The target is a bacterial DUF2007 domain-containing protein.

Target sequence: MSVVAVYRPMDEVEARAILAYLKGEGIRAELRVFHNPWEISWLEGRSWGEILVLEEDSERARTVIEDFLSLTSQDEESQKEPPDVS

Starting minibinder sequence: NEKEEEEEEEEEEERLRRLMRRYFERTYERGRRYLRVFIKAKVPAEAFREFIEGLENKLEPVKGFGSEELYEEFRELVKEAKKKLEKLEKEEAQ

Predicted starting complex, target first:
Amino acid sequence: MSVVAVYRPMDEVEARAILAYLKGEGIRAELRVFHNPWEISWLEGRSWGEILVLEEDSERARTVIEDFLSLTSQDEESQKEPPDVS
Amino acid sequence: NEKEEEEEEEEEEERLRRLMRRYFERTYERGRRYLRVFIKAKVPAEAFREFIEGLENKLEPVKGFGSEELYEEFRELVKEAKKKLEKLEKEEAQ
């Protein structure tokens, strides 16, 4: 049984929010971290880490994540992604 | 060169302060968005509690770098989220 990456969060807050939502939907999920929390050298196409699920859950997890992100878009009091330094 | 070292120290301190302020602002702005979703959506209580506590653990150490207004907004939003959390925990315990 293998794991697959289904999402690449841009920061730890997003990562933890999605993990919480996935766990609430009954999906086993893990986080793979790429860097320490104090490093801010990131560019478009880079990510803080990856969200891993079992391959058998991958389609469901992607759907759940899309639903979550859609909900967060509807409550637009947020800014866009990281600052415009790219 | 001691003059240049003093100037470099001041610039580095200002850069660090700016970095910490940006960290607070980014973390709060994303966390605010997620909290508002969790307040309105159906979310399991345990997952909601873990997110709230995780966000508090990230913002409390750096609260001095954010604005007083943003931190007060955060505390008010957390109060609202915790009210919902208490309802969810009570309903799930039944």

All structures and binding outcomes here are predictions from modeled interfaces, not measurements.

The first candidate carries Y34L and F51L. In the starting design, which serves as the template, Y34 on binder helix 1 lies against target V13, E14, A17, F68 and T72, and F51 on helix 2 covers target V13, R16 and A17. The predicted affinity conferred by the pair trails that of the template by a wide margin. The model cannot place this binder reliably. Two leucines probably fill the shared patch less well than two aromatic rings, though their effects cannot be separated.

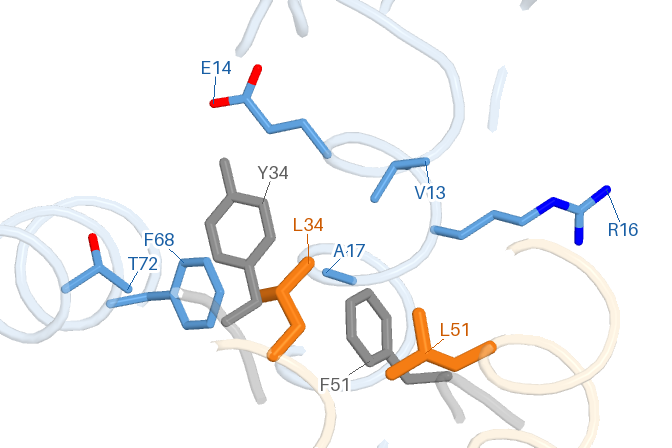
Y34L and F51L near target V13, A17 and F68, with old side chains in gray, new ones in orange and target residues in blue. Throughout, dashed lines are the polar contacts of just the one model drawn; the discussion ignores those that don't recur across predictions.

Next come L16I and R36K, both on helix 1. L16 has no consistent contact with the target, and R36 only grazes target D75. Versus the template, this variant is probably the stronger binder. Neither new side chain holds a contact, although binder V43 now reaches target A20. The contacts do little to explain the gain. Both substitutions enter the template.

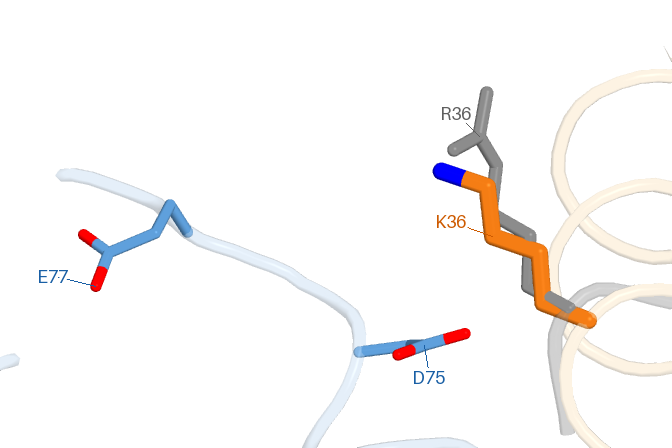
R36K with target D75 and E77.

Another candidate combines F38Y and E50D. F38 on helix 1 sits among target A17, A20, Y21 and F68, while E50 on helix 2 makes no lasting contact. Predicted binding after these substitutions is greatly reduced, and no dependable bound structure emerges. A hydroxyl may be hard to accommodate in this largely nonpolar site, but aspartate, which favors helices less than glutamate, could also contribute.

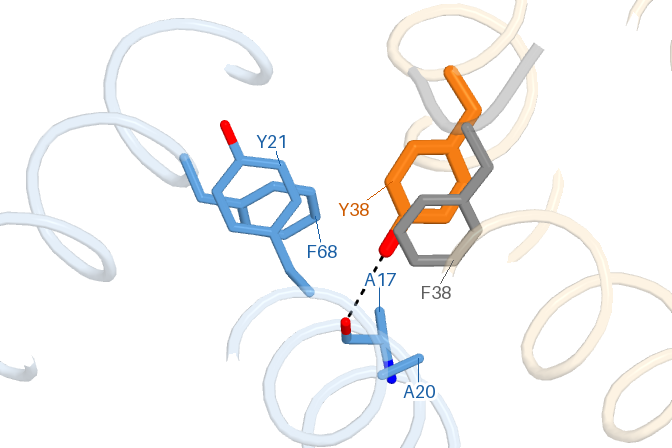
F38Y with target A17, A20, Y21 and F68.

K58M changes a helix 2 lysine that rests on target E12 and V13 and forms a salt bridge with E12. The computed affinity conferred by K58M exceeds that of the template. Methionine keeps only V13, and the binder shifts: its M20 meets target W42, its Y23 meets target D11, and its T27 hydrogen-bonds to D11. Binder V43, P44 and F51 lose touch with target A20, K23 and V13, respectively. An uncharged chain may suit V13 better and allow a fit that outweighs the lost salt bridge. K58M is carried forward.

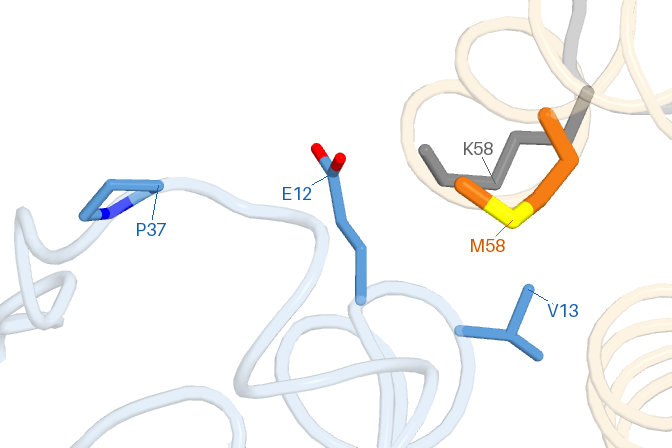
K58M with target E12, V13 and P37.

Y34K is then paired with F65A. Binder Y34 still spans target V13, E14, A17, F68 and T72, and F65 on helix 2 just brushes target W38. Versus the template, the variant is predicted to be a much weaker binder. Lysine retains target E14, A17 and F68 but misses V13 and T72, and A65 makes no stable contact. Binder M58 picks up target E12. A narrow, charged chain is probably a poor substitute for the broad ring, though F65A may add to the loss.

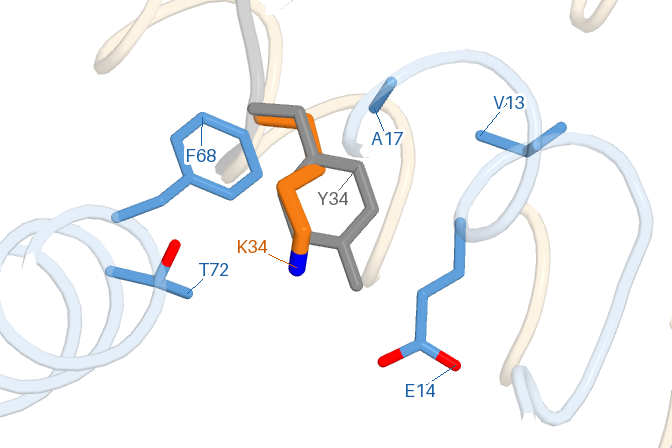
Y34K with target V13, E14, A17, F68 and T72.

The next candidate has T27A and E46D. T27 on helix 1 hydrogen-bonds to target D11 and touches both D11 and V13, whereas E46 on helix 2 has no regular partner. Binding to the target after these substitutions is tentatively predicted to improve. Alanine stays against D11 without the hydrogen bond, D46 remains unengaged, and binder P61 gains target W38. Alanine's small size and preference for helices may help the binder settle, but neither substitution is tested alone. Both join the template.

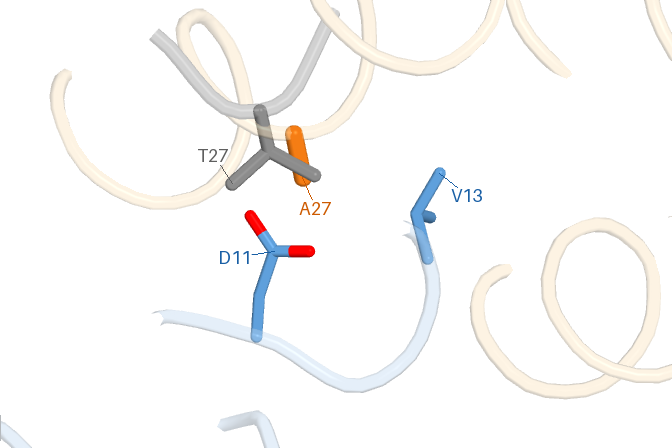
T27A with target D11 and V13.

Y34F and G54N follow. Binder Y34 occupies its patch between target V13 and F68, and G54 on helix 2 lies at the fringe of target E12, V13 and R16. The modeled affinity conferred by the pair trails that of the template. Phenylalanine keeps the tyrosine's partners, and asparagine leans on target R16. Binder F51 gains target V13 and R16, but binder E50 loses a salt bridge to R16, and binder A27 and R30 lose contact with target D11 and M10, respectively. Added bulk at 54 may disturb the fit, or the missing hydroxyl may matter.

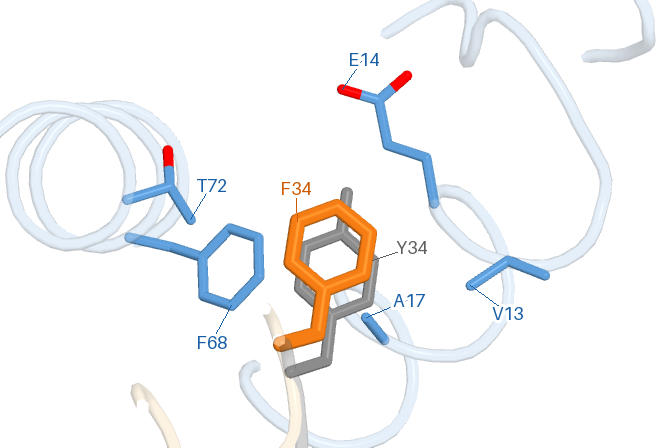
Y34F with target V13, E14, A17, F68 and T72.

F65V alters a helix 2 residue that has no persistent target contact in the current template. Versus the template, the F65V variant is probably about as good a binder. Valine only skims target W38, suggesting that this peripheral position does not need a large ring. The template keeps F65.

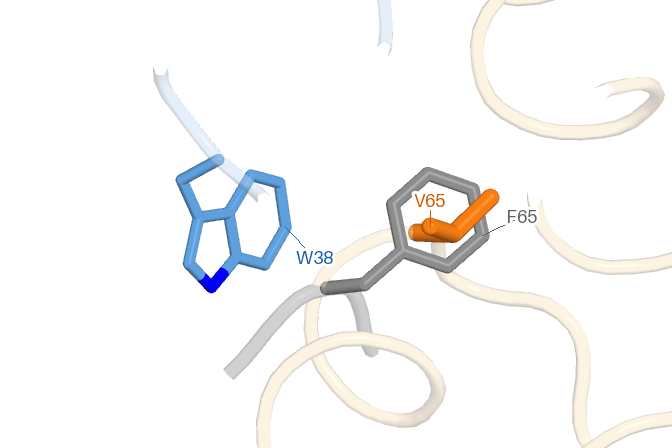
F65V with target W38.

Next, L19D accompanies F38Y on helix 1. Binder L19 rests against target L43, and binder F38 against target A17, A20 and F68. Predicted binding after these substitutions is reduced. Aspartate hardly reaches target W42 and L43, and binder P61 loses target W38. Tyrosine keeps the ring's contacts and adds hydrogen bonding to the target backbone at A17 and Y21, so it can fit here. A charge beside nonpolar side chains is a plausible cost, although both candidates containing F38Y fall behind and it may share the blame.

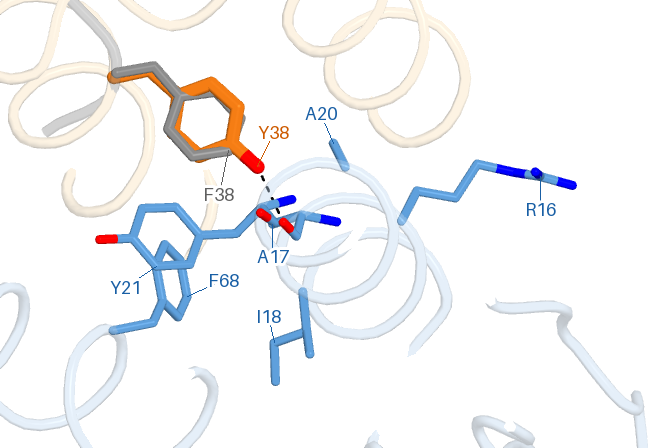
F38Y with target residues including A17, A20, Y21 and F68.

F24M and R30L also lie on helix 1. F24 is in marginal contact with target P37, while R30 lies along target M10 and D11 and forms a salt bridge with D11. The expected affinity conferred by the pair trails that of the template. Neither replacement engages the target consistently, and binder A27 loses D11 as well. The likeliest cause is that leucine has neither the reach nor the charge to hold this target loop.

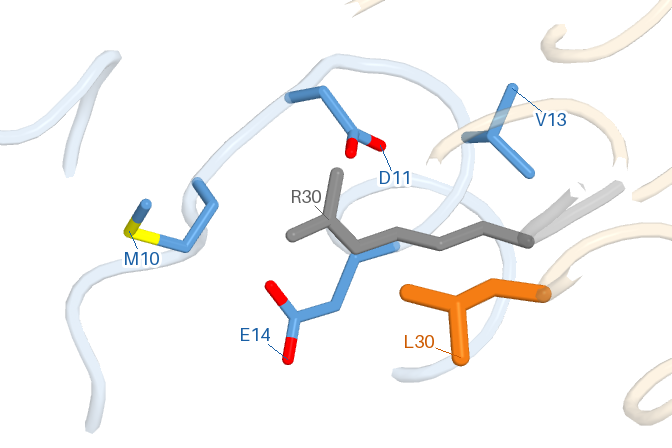
R30L with target M10, D11, V13 and E14.

The following candidate carries R33I and K36R on helix 1. R33 forms a salt bridge with target D75, and K36 has no settled contact. Versus the template, this variant is probably the stronger binder. Isoleucine lies against target T72, D75 and E76. The restored R36 takes over the D75 salt bridge and extends to target Q79, while binder V37 also gains D75. The pair seems to divide the work, adding close packing along this target helix while preserving the charge pairing. Both substitutions are adopted.

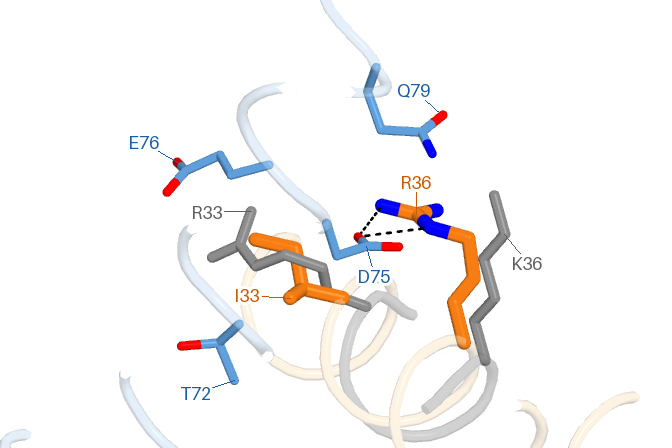
R33I and K36R with target T72, D75, E76 and Q79.

E53R reverses the charge of a helix 2 residue that touches target R16. Binding to the target after E53R is tentatively predicted to be about unchanged. The new arginine sits near the like charge of R16, and binder P61 loses target P37. Flexible side chains with access to water may soften the repulsion. The template retains E53.

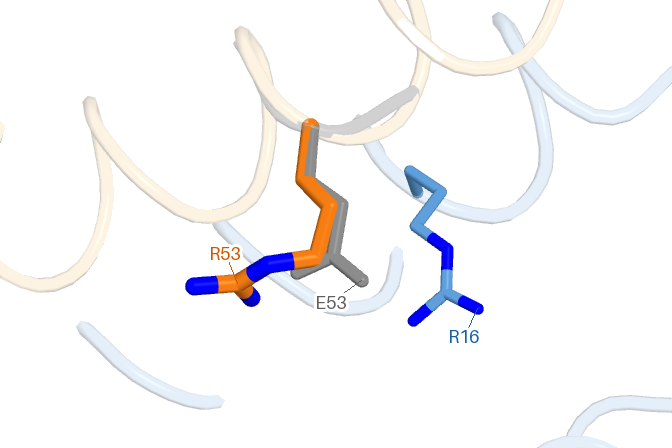
E53R with target R16.

Y23H and R30V are tried together on helix 1. Y23 contacts target D11 and W42, and R30 touches target M10 and pairs its charge with D11. The computed affinity conferred by these substitutions trails that of the template. Histidine keeps the tyrosine's partners and adds a hydrogen bond to W42, but valine has no lasting contact, and binder A27 again loses D11. The resemblance to the R30L candidate points to the missing arginine, without clearing Y23H.

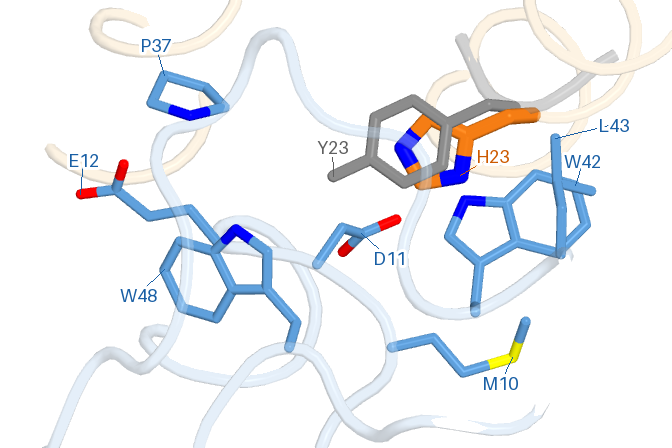
Y23H with target residues including D11, P37, W42 and L43.

Another candidate joins Y34F with R36K. Binder Y34 covers target V13, E14, A17, F68 and T72, while binder R36 lies on target D75 and Q79 and forms a salt bridge with D75. Versus the template, the variant is probably the weaker binder. Phenylalanine again preserves the ring's contacts, but lysine only grazes D75, and binder I33 loses that residue too. R36K was part of an earlier predicted gain, when R33 supplied the salt bridge. With isoleucine at 33, the arginine at 36 probably matters more, although Y34F may also cost something.

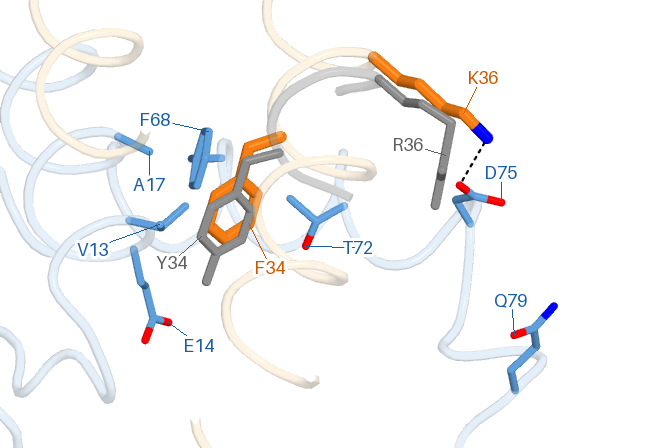
Y34F and R36K with target residues including F68, T72, D75 and Q79.

E53L and N57S both sit on helix 2. E53 touches target R16, and N57 rests on target E12 and hydrogen-bonds to it. Predicted binding after these substitutions is essentially unchanged. Leucine makes only faint contact with R16, while serine preserves both interactions with E12, suggesting that either small polar side chain can serve. Binder L19 and P61 lose target L43 and P37, respectively, at no evident cost. Neither substitution is kept.

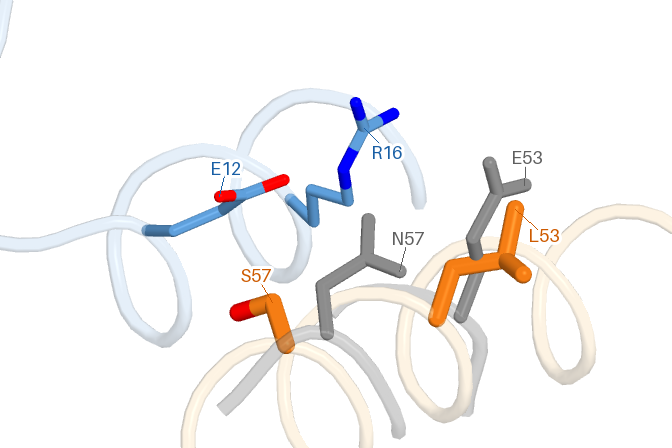
N57S and E53L with target E12 and R16.

L19M and V43M come next. L19 on binder helix 1 meets target L43, and V43, in the loop between binder helices 1 and 2, meets target Y21. The modeled affinity conferred by the pair roughly equals that of the template. Each methionine keeps its predecessor's partner, though binder P61 loses target P37. Both sites appear to accept more than one nonpolar shape. The template stays as it is.

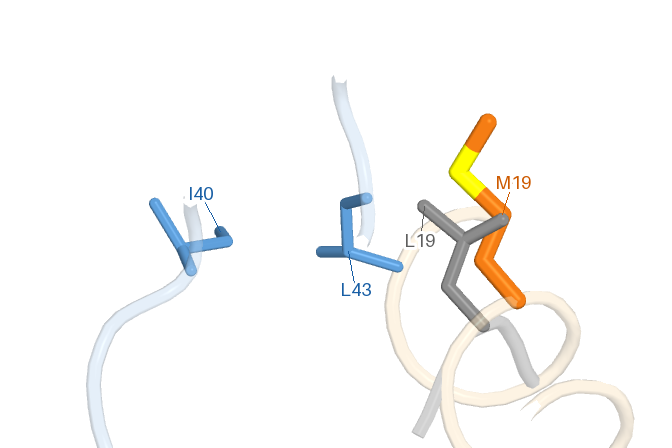
L19M with target I40 and L43.

The best design overall is the template established by R33I and K36R, which has a confidently modeled interface and is predicted to bind far better than the starting design. It carries L16I, T27A, R33I, E46D and K58M, with position 36 back at its original arginine.

Final sequence: NEKEEEEEEEEEEERIRRLMRRYFERAYERGRIYLRVFIKAKVPADAFREFIEGLENMLEPVKGFGSEELYEEFRELVKEAKKKLEKLEKEEAQ

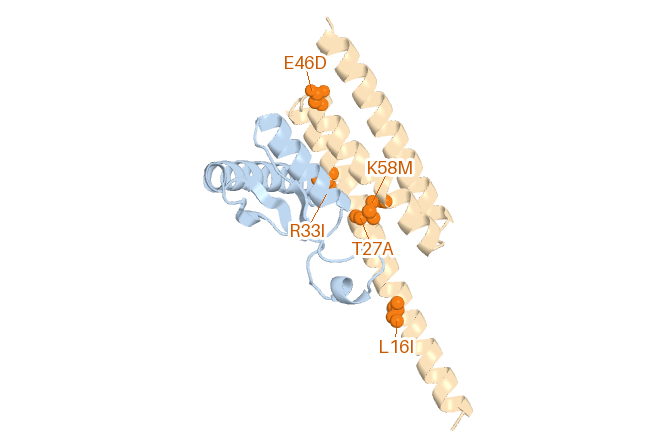
The final complex, with the target in pale blue, the binder in pale orange and side chains that differ from the start as orange spheres.

The predictions favor a binder that covers target V13, A17, A20 and F68 with aromatic side chains: tyrosine at binder position 34 and phenylalanine at 38 and 51. Around this center they favor arginine at 30 for target D11, and isoleucine at 33 with arginine at 36 along target T72 to Q79. Binder K40 also pairs with target D75, and binder E50 with target R16. Methionine at binder 58 suits target V13, and the best design has a small residue at 27 beside target D11. Nonpolar side chains suit binder 19 and 43, a small polar one serves at 57, and 53 and 65 appear tolerant.

The predictions argue against shrinking or charging the aromatic center, putting aspartate at binder 19, replacing binder R30 with a short nonpolar residue, or using lysine at 36 once R33 is gone. No candidate with Y34F or F38Y matches its template either. These cautions all rest on paired substitutions, so the cost of each alone remains uncertain.